Antibody Fv variants against a Fusibacter transcriptional regulator

Target, a transcriptional regulator from Fusibacter (possibly a single domain of it): MSFKKIDVKRTVNELRKDNEFNEIYLEIEKEYELIRQVVDTRKQIGMTQKNLADKVGISQQEISRFEREKHIPKLSNFIRILDALGLEMKIEKKDRISQ

Starting Fv, with VH and VL each numbered sequentially: VH: QVQLPESGPRLVKPSETLSLTCSVSGESTSFKNRFSTWIRQHPGKGLEWIGNIFDGEVTNYSPSLKTRLTISIDTSKNQFYLRLNSATAADTAVYYCARSSPRYIGVLLRAYAMDVWGQGTTVTVSS VL: DIVMTQSPLSLPVTPGEPASISCRSSQSLVNSLGLSNLDWYLQKPGQSPQLLIYLASNRFSGVPDRFSGSGSGTYFTLKISRVEAEDVGVYYCMQTRQPLRTFGQGTKVEIK

Folding the sequences together gives this model.
């Protein structure tokens, strides 16, 4: 049995030509963008993973999973992570074209 | 309309502690989600970033000053402080305080540029 | 530490002419959105520094449109399309990519 080297980026771009796959891909990318921005904010502030974990009240391992594995925690912990970093989640109505 | 006047002694003796206060006044005085920063400028030289404190809690210090430096806040007085222990003549400078508030670019991106500065205060370390 | 290097250190200018200042970082300043964490400040004679440009290219409120910033990664430029007498002073770049911020050495702009 041999391993075949896969160009992940090229393979993903081929799969994205399928409309259903592309919609799912874009949703996942939005989650990853949010996580990358959260990680970037933590680093920009100068806060360690341990500092953040202590401030949120969860384990450093859970912070590490969030950041490394892009694993979204349950909503309550995610909100506490945002709050600890000076970020907030706002819920707004989408703009609608008025009549 | 935020102002950041610096205050403290103009003359500090060597080996003593250099202590400065930055008073935050005006419409938005909260330290939450903001950097409060100290910068200094030696005579005839450029700007030197000293350190900051975010949200009144997380400190970042210049490595060359870290062992002597403390930055702290008092939220009840809307003030933040610089303490530099064991002062020497090399600490003679104009000291500025500055503040960075988050600016959103896109959904979550924040820029923390120093958009408010104090007028500066000169501190001389001499016997 | 990210070292910031400005060029030139002294820039004599003629009013009405363009001016250009460069800033180079020892490491990439690109953030998670592909923008560069670099700010520009001006210190006019006898004054405190003031913000001109943030995130490499965004003009701060009230800054005249003759000022523009460009560049990405490790090389950045501040341009003044037509220098005016009030533009004299020392210009500084500063990186905010790391929690330990660092300034460039400054570029002194003066009238010939």

All structures and binding outcomes described here were computed, and none was measured in an experiment.

Variant 1. The replacement N33H in VH CDR-H1 was predicted to be neutral. Asn33 had rested against target Gly86, in a loop, and histidine did the same. The contact apparently accepted either polar side chain and gained nothing from a ring. The starting design remained the reference.

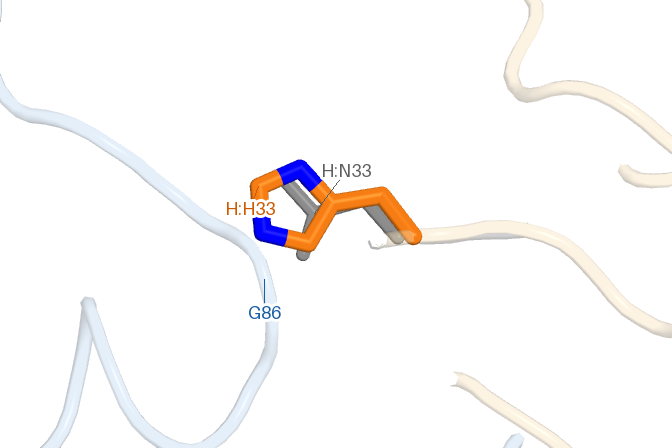
VH N33H beside target Gly86, with the old side chain in gray, the new one in orange and the target in blue. Here and below, any dashes link polar atoms that lie close in one sampled model; the text follows the consensus of the predictions, so the two can differ.

Variant 2. G106A in VH CDR-H3 came out ahead in the prediction. Gly106 had made no consistent contact with the target, and alanine only grazed target Gln37. Nearby, however, VH Leu108 gained packing against target Val38 and a backbone hydrogen bond to target Thr41. Alanine allows fewer backbone conformations than glycine, so it may have settled the loop against this helix. The variant became the reference.

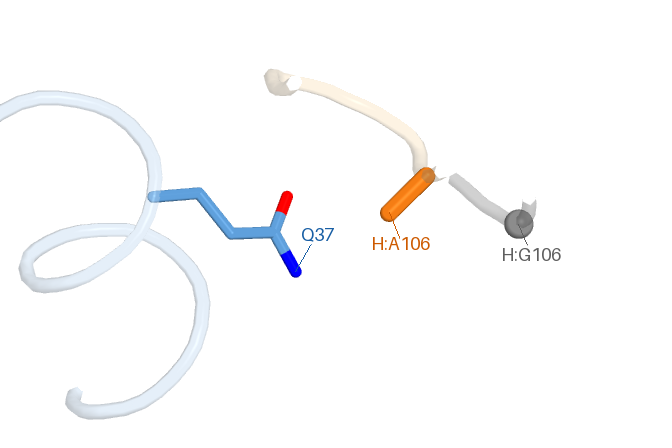
VH G106A, shown with target Gln37.

Variant 3. P99L in VL CDR-L3 was predicted to impair binding severely. Both proline and leucine lay against target Gly46, and VH Val58 and VH Arg110 even gained contacts, so the contacts did not explain the drop. One possibility is that the rigid proline ring helped shape CDR-L3. Pro99 was retained.

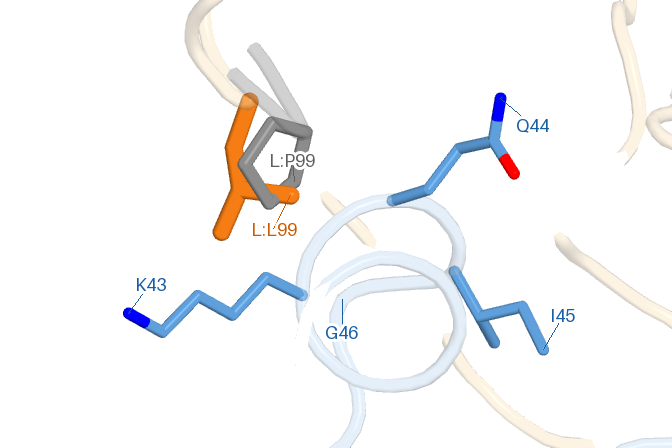
VL P99L near target Lys43, Gln44, Ile45 and Gly46.

Variant 4. With L109Y in VH CDR-H3, the design was inferior to the reference by the score. Leu109 had packed against target Gln37 and Asp40. Tyrosine kept the Gln37 contact and formed a hydrogen bond to target Gln44, but no longer met Asp40. VH Tyr104 and VH Arg110 also gained hydrogen bonds, while VH Leu108 lost its packing on target Leu87. The added polar contacts seemingly did not make up for the lost packing, and the replacement was dropped.

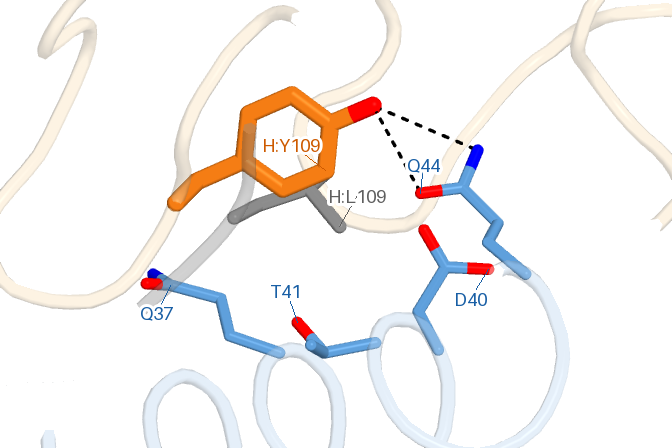
VH L109Y with target Gln37, Asp40, Thr41 and Gln44.

Variant 5. L33Y in VL CDR-L1 came out behind in the prediction. Leucine had lain against target Glu33 and Gln37, whereas tyrosine packed on Gln37 alone and hydrogen-bonded to it. VL Ser32 gained some packing, but CDR-H3 suffered: VH Val107 left target Leu34, and VH Leu108 lost both its backbone hydrogen bond to Gln37 and its contact with target Val38. The larger ring may have competed with CDR-H3 for Gln37. The reference was unchanged.

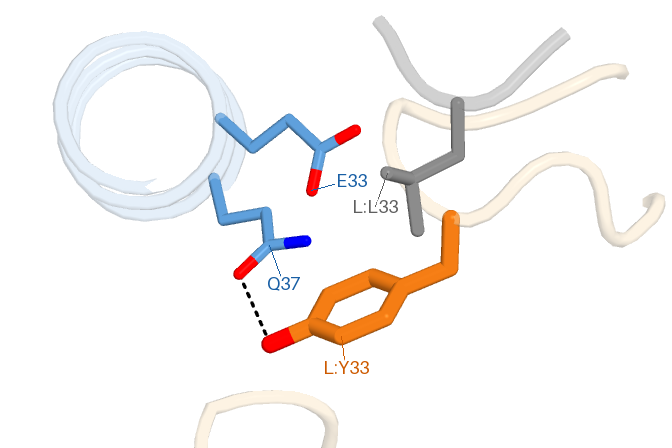
VL L33Y next to target Glu33 and Gln37.

Variant 6. The replacement N31D in VL CDR-L1 was predicted to be strongly deleterious. The neutral asparagine had made only glancing contact with target Asp40, and aspartate put a negative charge close to that carboxylate. Repulsion probably shifted the Fv, since packing on target Leu34, Val38 and Ile45 was lost elsewhere. New contacts, including a salt bridge from VH Lys32 to target Asp83, did not compensate, and Asn31 was kept.

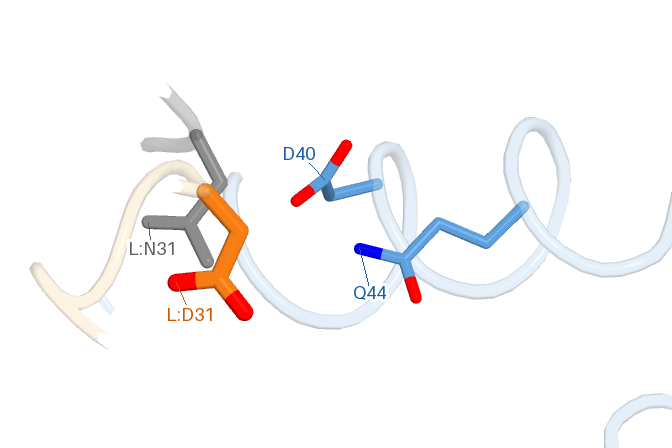
VL N31D with target Asp40 and Gln44.

Variant 7. A106V in VH CDR-H3 fell far behind the reference in the prediction. Alanine had just reached target Gln37. The valine variant could not be placed on the target with confidence, so no new contacts could be read from it. A side chain branched at the beta carbon may have been too bulky here, or may have disfavored the loop shape that alanine allowed. Ala106 stayed.

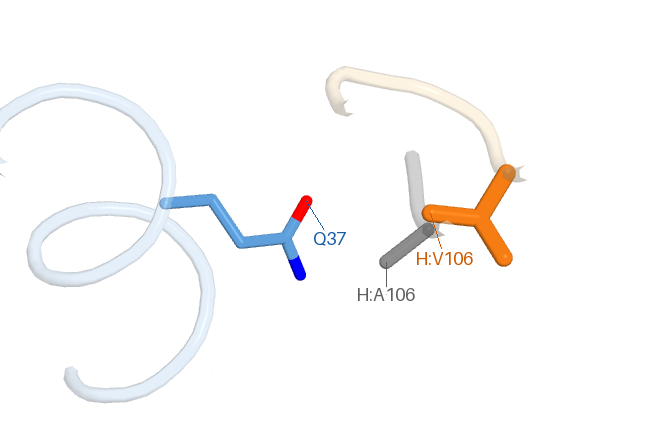
VH A106V, shown with target Gln37.

Variant 8. L108F in VH CDR-H3 was predicted to improve binding. Leu108 had occupied a largely hydrophobic pocket formed by target Leu34, Gln37, Val38, Leu82 and Leu87, with its backbone hydrogen-bonded to target Gln37 and Thr41. Phenylalanine preserved all of this and also reached target Phe78. The flat, nonpolar ring appeared to fill the pocket more completely without displacing the backbone. This variant, carrying VH G106A and L108F, became the reference.

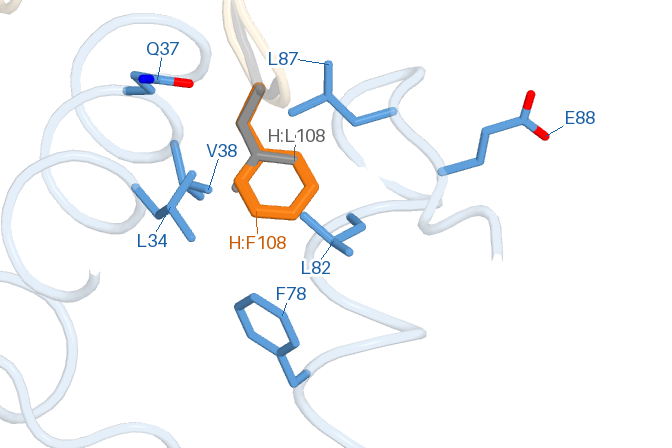
VH L108F among target Leu34, Gln37, Val38, Phe78, Leu82, Leu87 and Glu88.

Variant 9. By the score, F108G in VH CDR-H3 was far inferior. In place of the packing and backbone hydrogen bonds of Phe108, glycine merely brushed target Gln37, Leu87 and Glu88. Its VH neighbors Val107 and Leu109 also lost their packing, as did VH Val58 on target Ile45, although new contacts appeared at target Asp83 and Gly86. This suggested that the side chain at 108 anchored the surrounding loop as well as filling the pocket. Phe108 was retained.

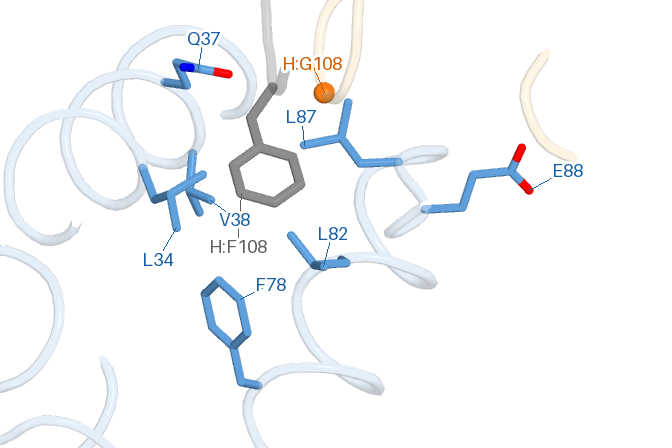
VH F108G with target Leu34, Gln37, Val38, Phe78, Leu82, Leu87 and Glu88.

Variant 10. L109A in VH CDR-H3 was predicted to impair binding greatly. Leucine had packed on target Gln37, but alanine made no lasting contact. VH Phe108 lost its backbone hydrogen bond to Gln37, VH Val107 left target Leu34 and VH Val58 left target Ile45, while contacts formed at target Met47 and Gly86. A methyl group was probably too short to brace the loop against the helix. The replacement was not carried forward.

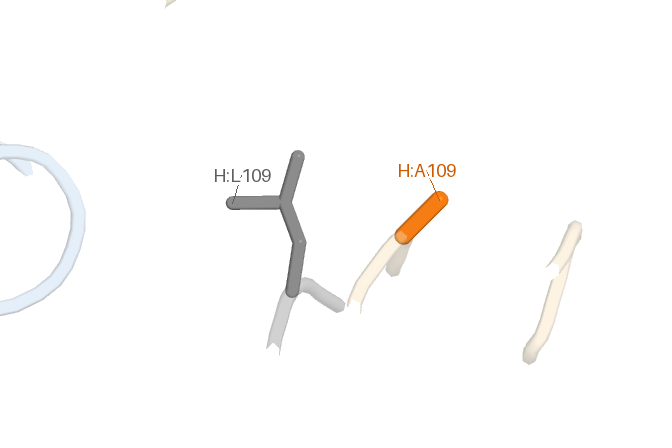
VH L109A, with the old binder superimposed on the new pose and no target residue near enough to be drawn.

Variant 11. F35I in VH CDR-H1 came out about level with the reference in the prediction. Phenylalanine had packed against target Ile45, whereas isoleucine touched Ile45 and target Gln44 only lightly. VH Tyr112 took up packing on Ile45 as VH Val58 lost it, and VH Phe54 reached target Met47. VL Arg97 lost its salt bridge to target Asp40 and approached the like charge of target Lys43. The gains and losses may have cancelled, and the reference kept Phe35.

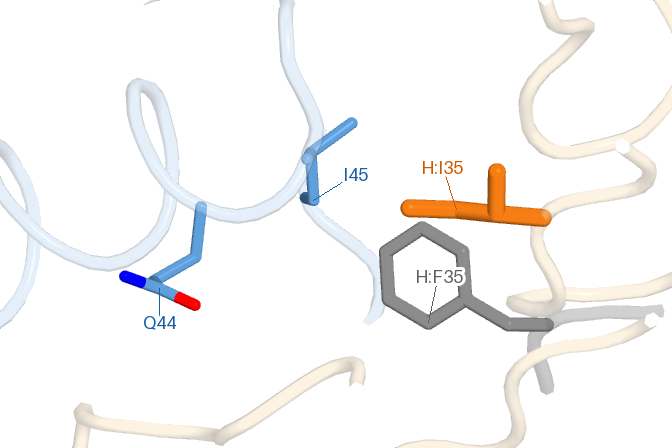
VH F35I beside target Gln44 and Ile45.

Variant 12. A106S in VH CDR-H3 was predicted to be highly deleterious. Where alanine had skimmed target Gln37, serine formed a hydrogen bond to it, and VH Asn33 and VH Arg110 gained hydrogen bonds too. However, VH Phe108 lost its backbone hydrogen bond to Gln37, and VL Leu33 lost contact with target Glu33. The hydroxyl may have drawn Gln37 away from the loop backbone. Together with the glycine and valine results, this pointed to a need for a small, nonpolar side chain, and Ala106 was kept.

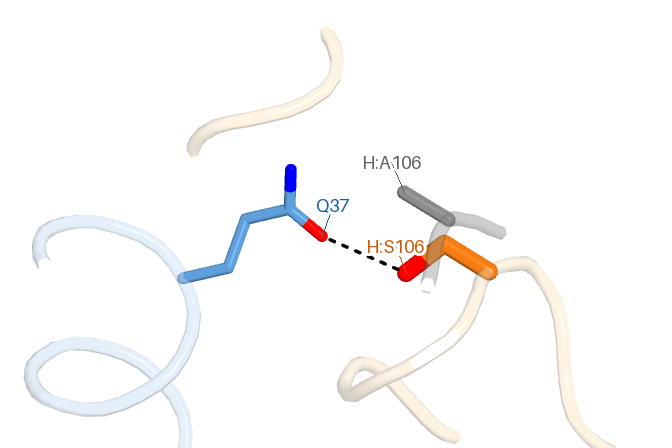
VH A106S, shown with target Gln37.

Variant 13. The replacement L109E in VH CDR-H3 came out far behind in the prediction. Glutamate did not reproduce leucine's packing on target Gln37 and found no stable partner. As with alanine, packing on target Leu34 and Ile45 was lost elsewhere, along with the backbone hydrogen bond from VH Phe108 to Gln37. A carboxylate is costly to bury and may also have been repelled by target Asp40. Leu109 stayed, having outperformed an aromatic, a small and an acidic alternative.

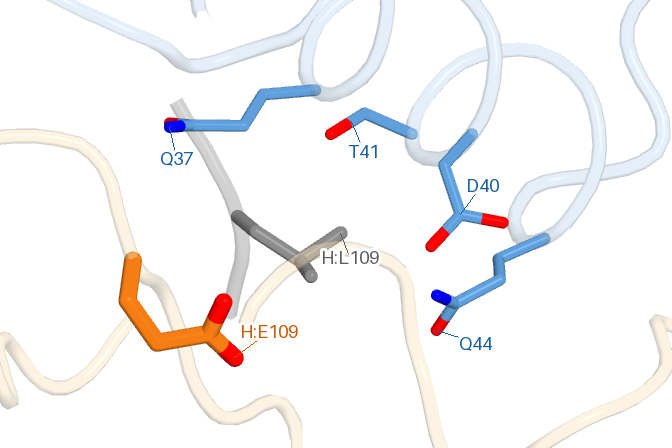
VH L109E with target Gln37, Asp40, Thr41 and Gln44.

Variant 14. R110Y in VH CDR-H3 was much inferior by the score. Tyrosine packed on target Leu87 just as arginine had, and VL Asn37 gained a hydrogen bond to target Gln44. The preceding stretch of CDR-H3 loosened, though: VH Val107 and Leu109 lost their packing, and VH Phe108 lost its backbone hydrogen bond to target Gln37. Arginine's flexibility, or its positive charge near target Glu88, may have mattered, although it formed no salt bridge in the reference. Arg110 was retained.

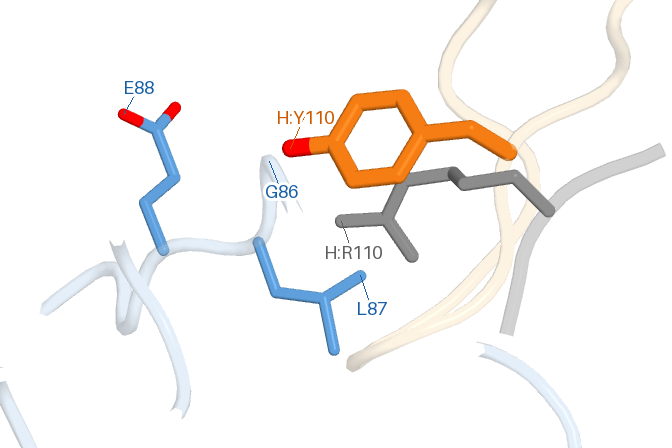
VH R110Y near target Gly86, Leu87 and Glu88.

Variant 15. F54V in VH CDR-H2 was predicted to impair binding sharply. Phe54 had packed against target Ile45, at the end of a helix. With valine, the complex could not be modelled reliably, which left the cause uncertain. The shorter side chain may have failed to cover Ile45 or to support the neighboring loops. The reference did not change.

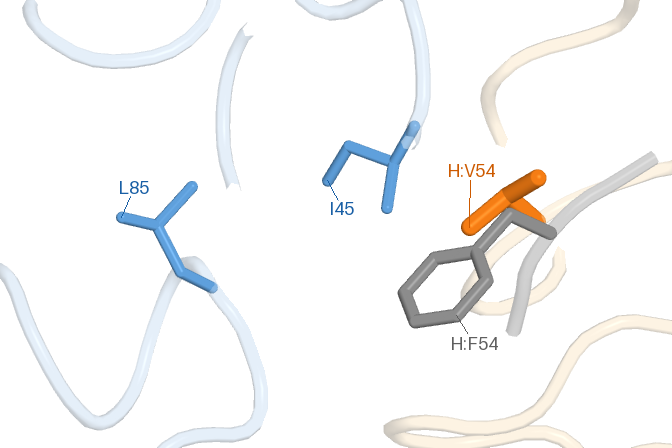
VH F54V with target Ile45 and Leu85.

Variant 16. With F108W in VH CDR-H3, the design finished far behind in the prediction. Tryptophan still packed on target Leu34 and Gln37, but lost phenylalanine's contacts with target Val38, Phe78, Leu82 and Leu87, and its backbone hydrogen bonds. VH Val58, Val107 and Leu109 lost packing as well, despite new contacts from VL Ser32 and Asn37. The indole seemed too large to enter the pocket fully, and the replacement was discarded.

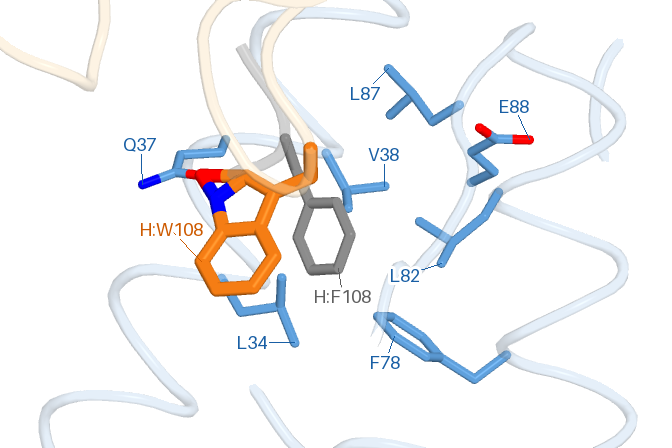
VH F108W among target Leu34, Gln37, Val38, Phe78, Leu82, Leu87 and Glu88.

Variant 17. F108Y in VH CDR-H3 was predicted to be severely deleterious. Phenylalanine had sat against target Phe78 and the aliphatic residues around it, whereas the tyrosine variant gave no trustworthy binding pose. The same ring orientation would probably have pushed a hydroxyl into nonpolar surroundings with little room and no hydrogen-bonding partner. Phe108 remained in the reference.

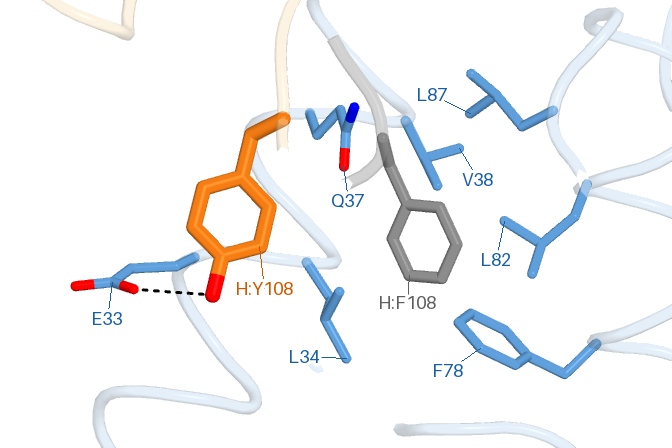
VH F108Y with target Glu33, Leu34, Gln37, Val38, Phe78, Leu82 and Leu87.

The best design overall was variant 8, which differed from the start by VH G106A and L108F. It was far superior to the starting design by the score, although its modelled interface was only moderately confident.

Final sequence: VH: QVQLPESGPRLVKPSETLSLTCSVSGESTSFKNRFSTWIRQHPGKGLEWIGNIFDGEVTNYSPSLKTRLTISIDTSKNQFYLRLNSATAADTAVYYCARSSPRYIAVFLRAYAMDVWGQGTTVTVSS VL: DIVMTQSPLSLPVTPGEPASISCRSSQSLVNSLGLSNLDWYLQKPGQSPQLLIYLASNRFSGVPDRFSGSGSGTYFTLKISRVEAEDVGVYYCMQTRQPLRTFGQGTKVEIK

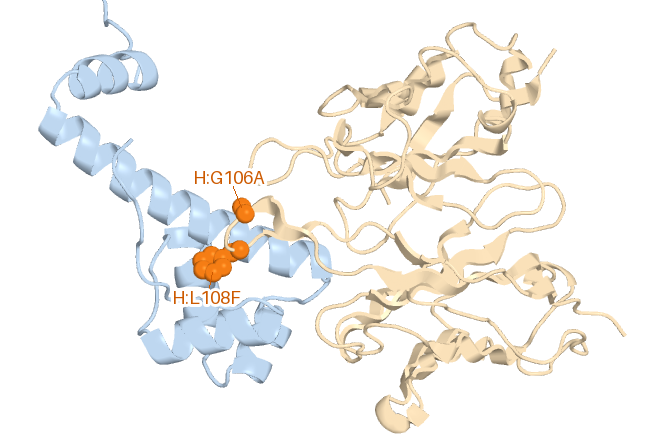
The final complex, with the target in pale blue, the binder in pale orange and the side chains that differ from the start as orange spheres.

The predictions favored a binder anchored by CDR-H3 in the pocket lined by target Leu34, Val38, Phe78, Leu82 and Leu87. Phenylalanine at VH 108 suited it best, with the loop backbone hydrogen-bonded to target Gln37 and Thr41. Leucine was the next best choice, while glycine, tryptophan and tyrosine fared far worse. Around this anchor, the predictions preferred the small nonpolar alanine at VH 106, the medium-sized aliphatic leucine at VH 109 and arginine over tyrosine at VH 110. VH Val107 covered target Leu34, a contact lost in many of the poorer variants.

At a second patch, around target Ile45 and Gly46, the predictions favored the large ring of VH Phe54 and the proline at VL 99, while VH 35 tolerated isoleucine. At the edge, VH 33 accepted asparagine or histidine. Along the helix bearing target Gln37 and Asp40, they favored leucine at VL 33 and neutral asparagine at VL 31. The final model also held salt bridges from VL Arg97 to target Asp40 and from VH Glu57 to target Lys55, though neither binder position was varied.

The predictions argued against acidic side chains near target Asp40, and against side chains at VH 108 that were too small, too large or polar for the pocket. They also disfavored adding side-chain hydrogen bonds to target Gln37 or Gln44 at the expense of the packing and backbone hydrogen bonds of CDR-H3.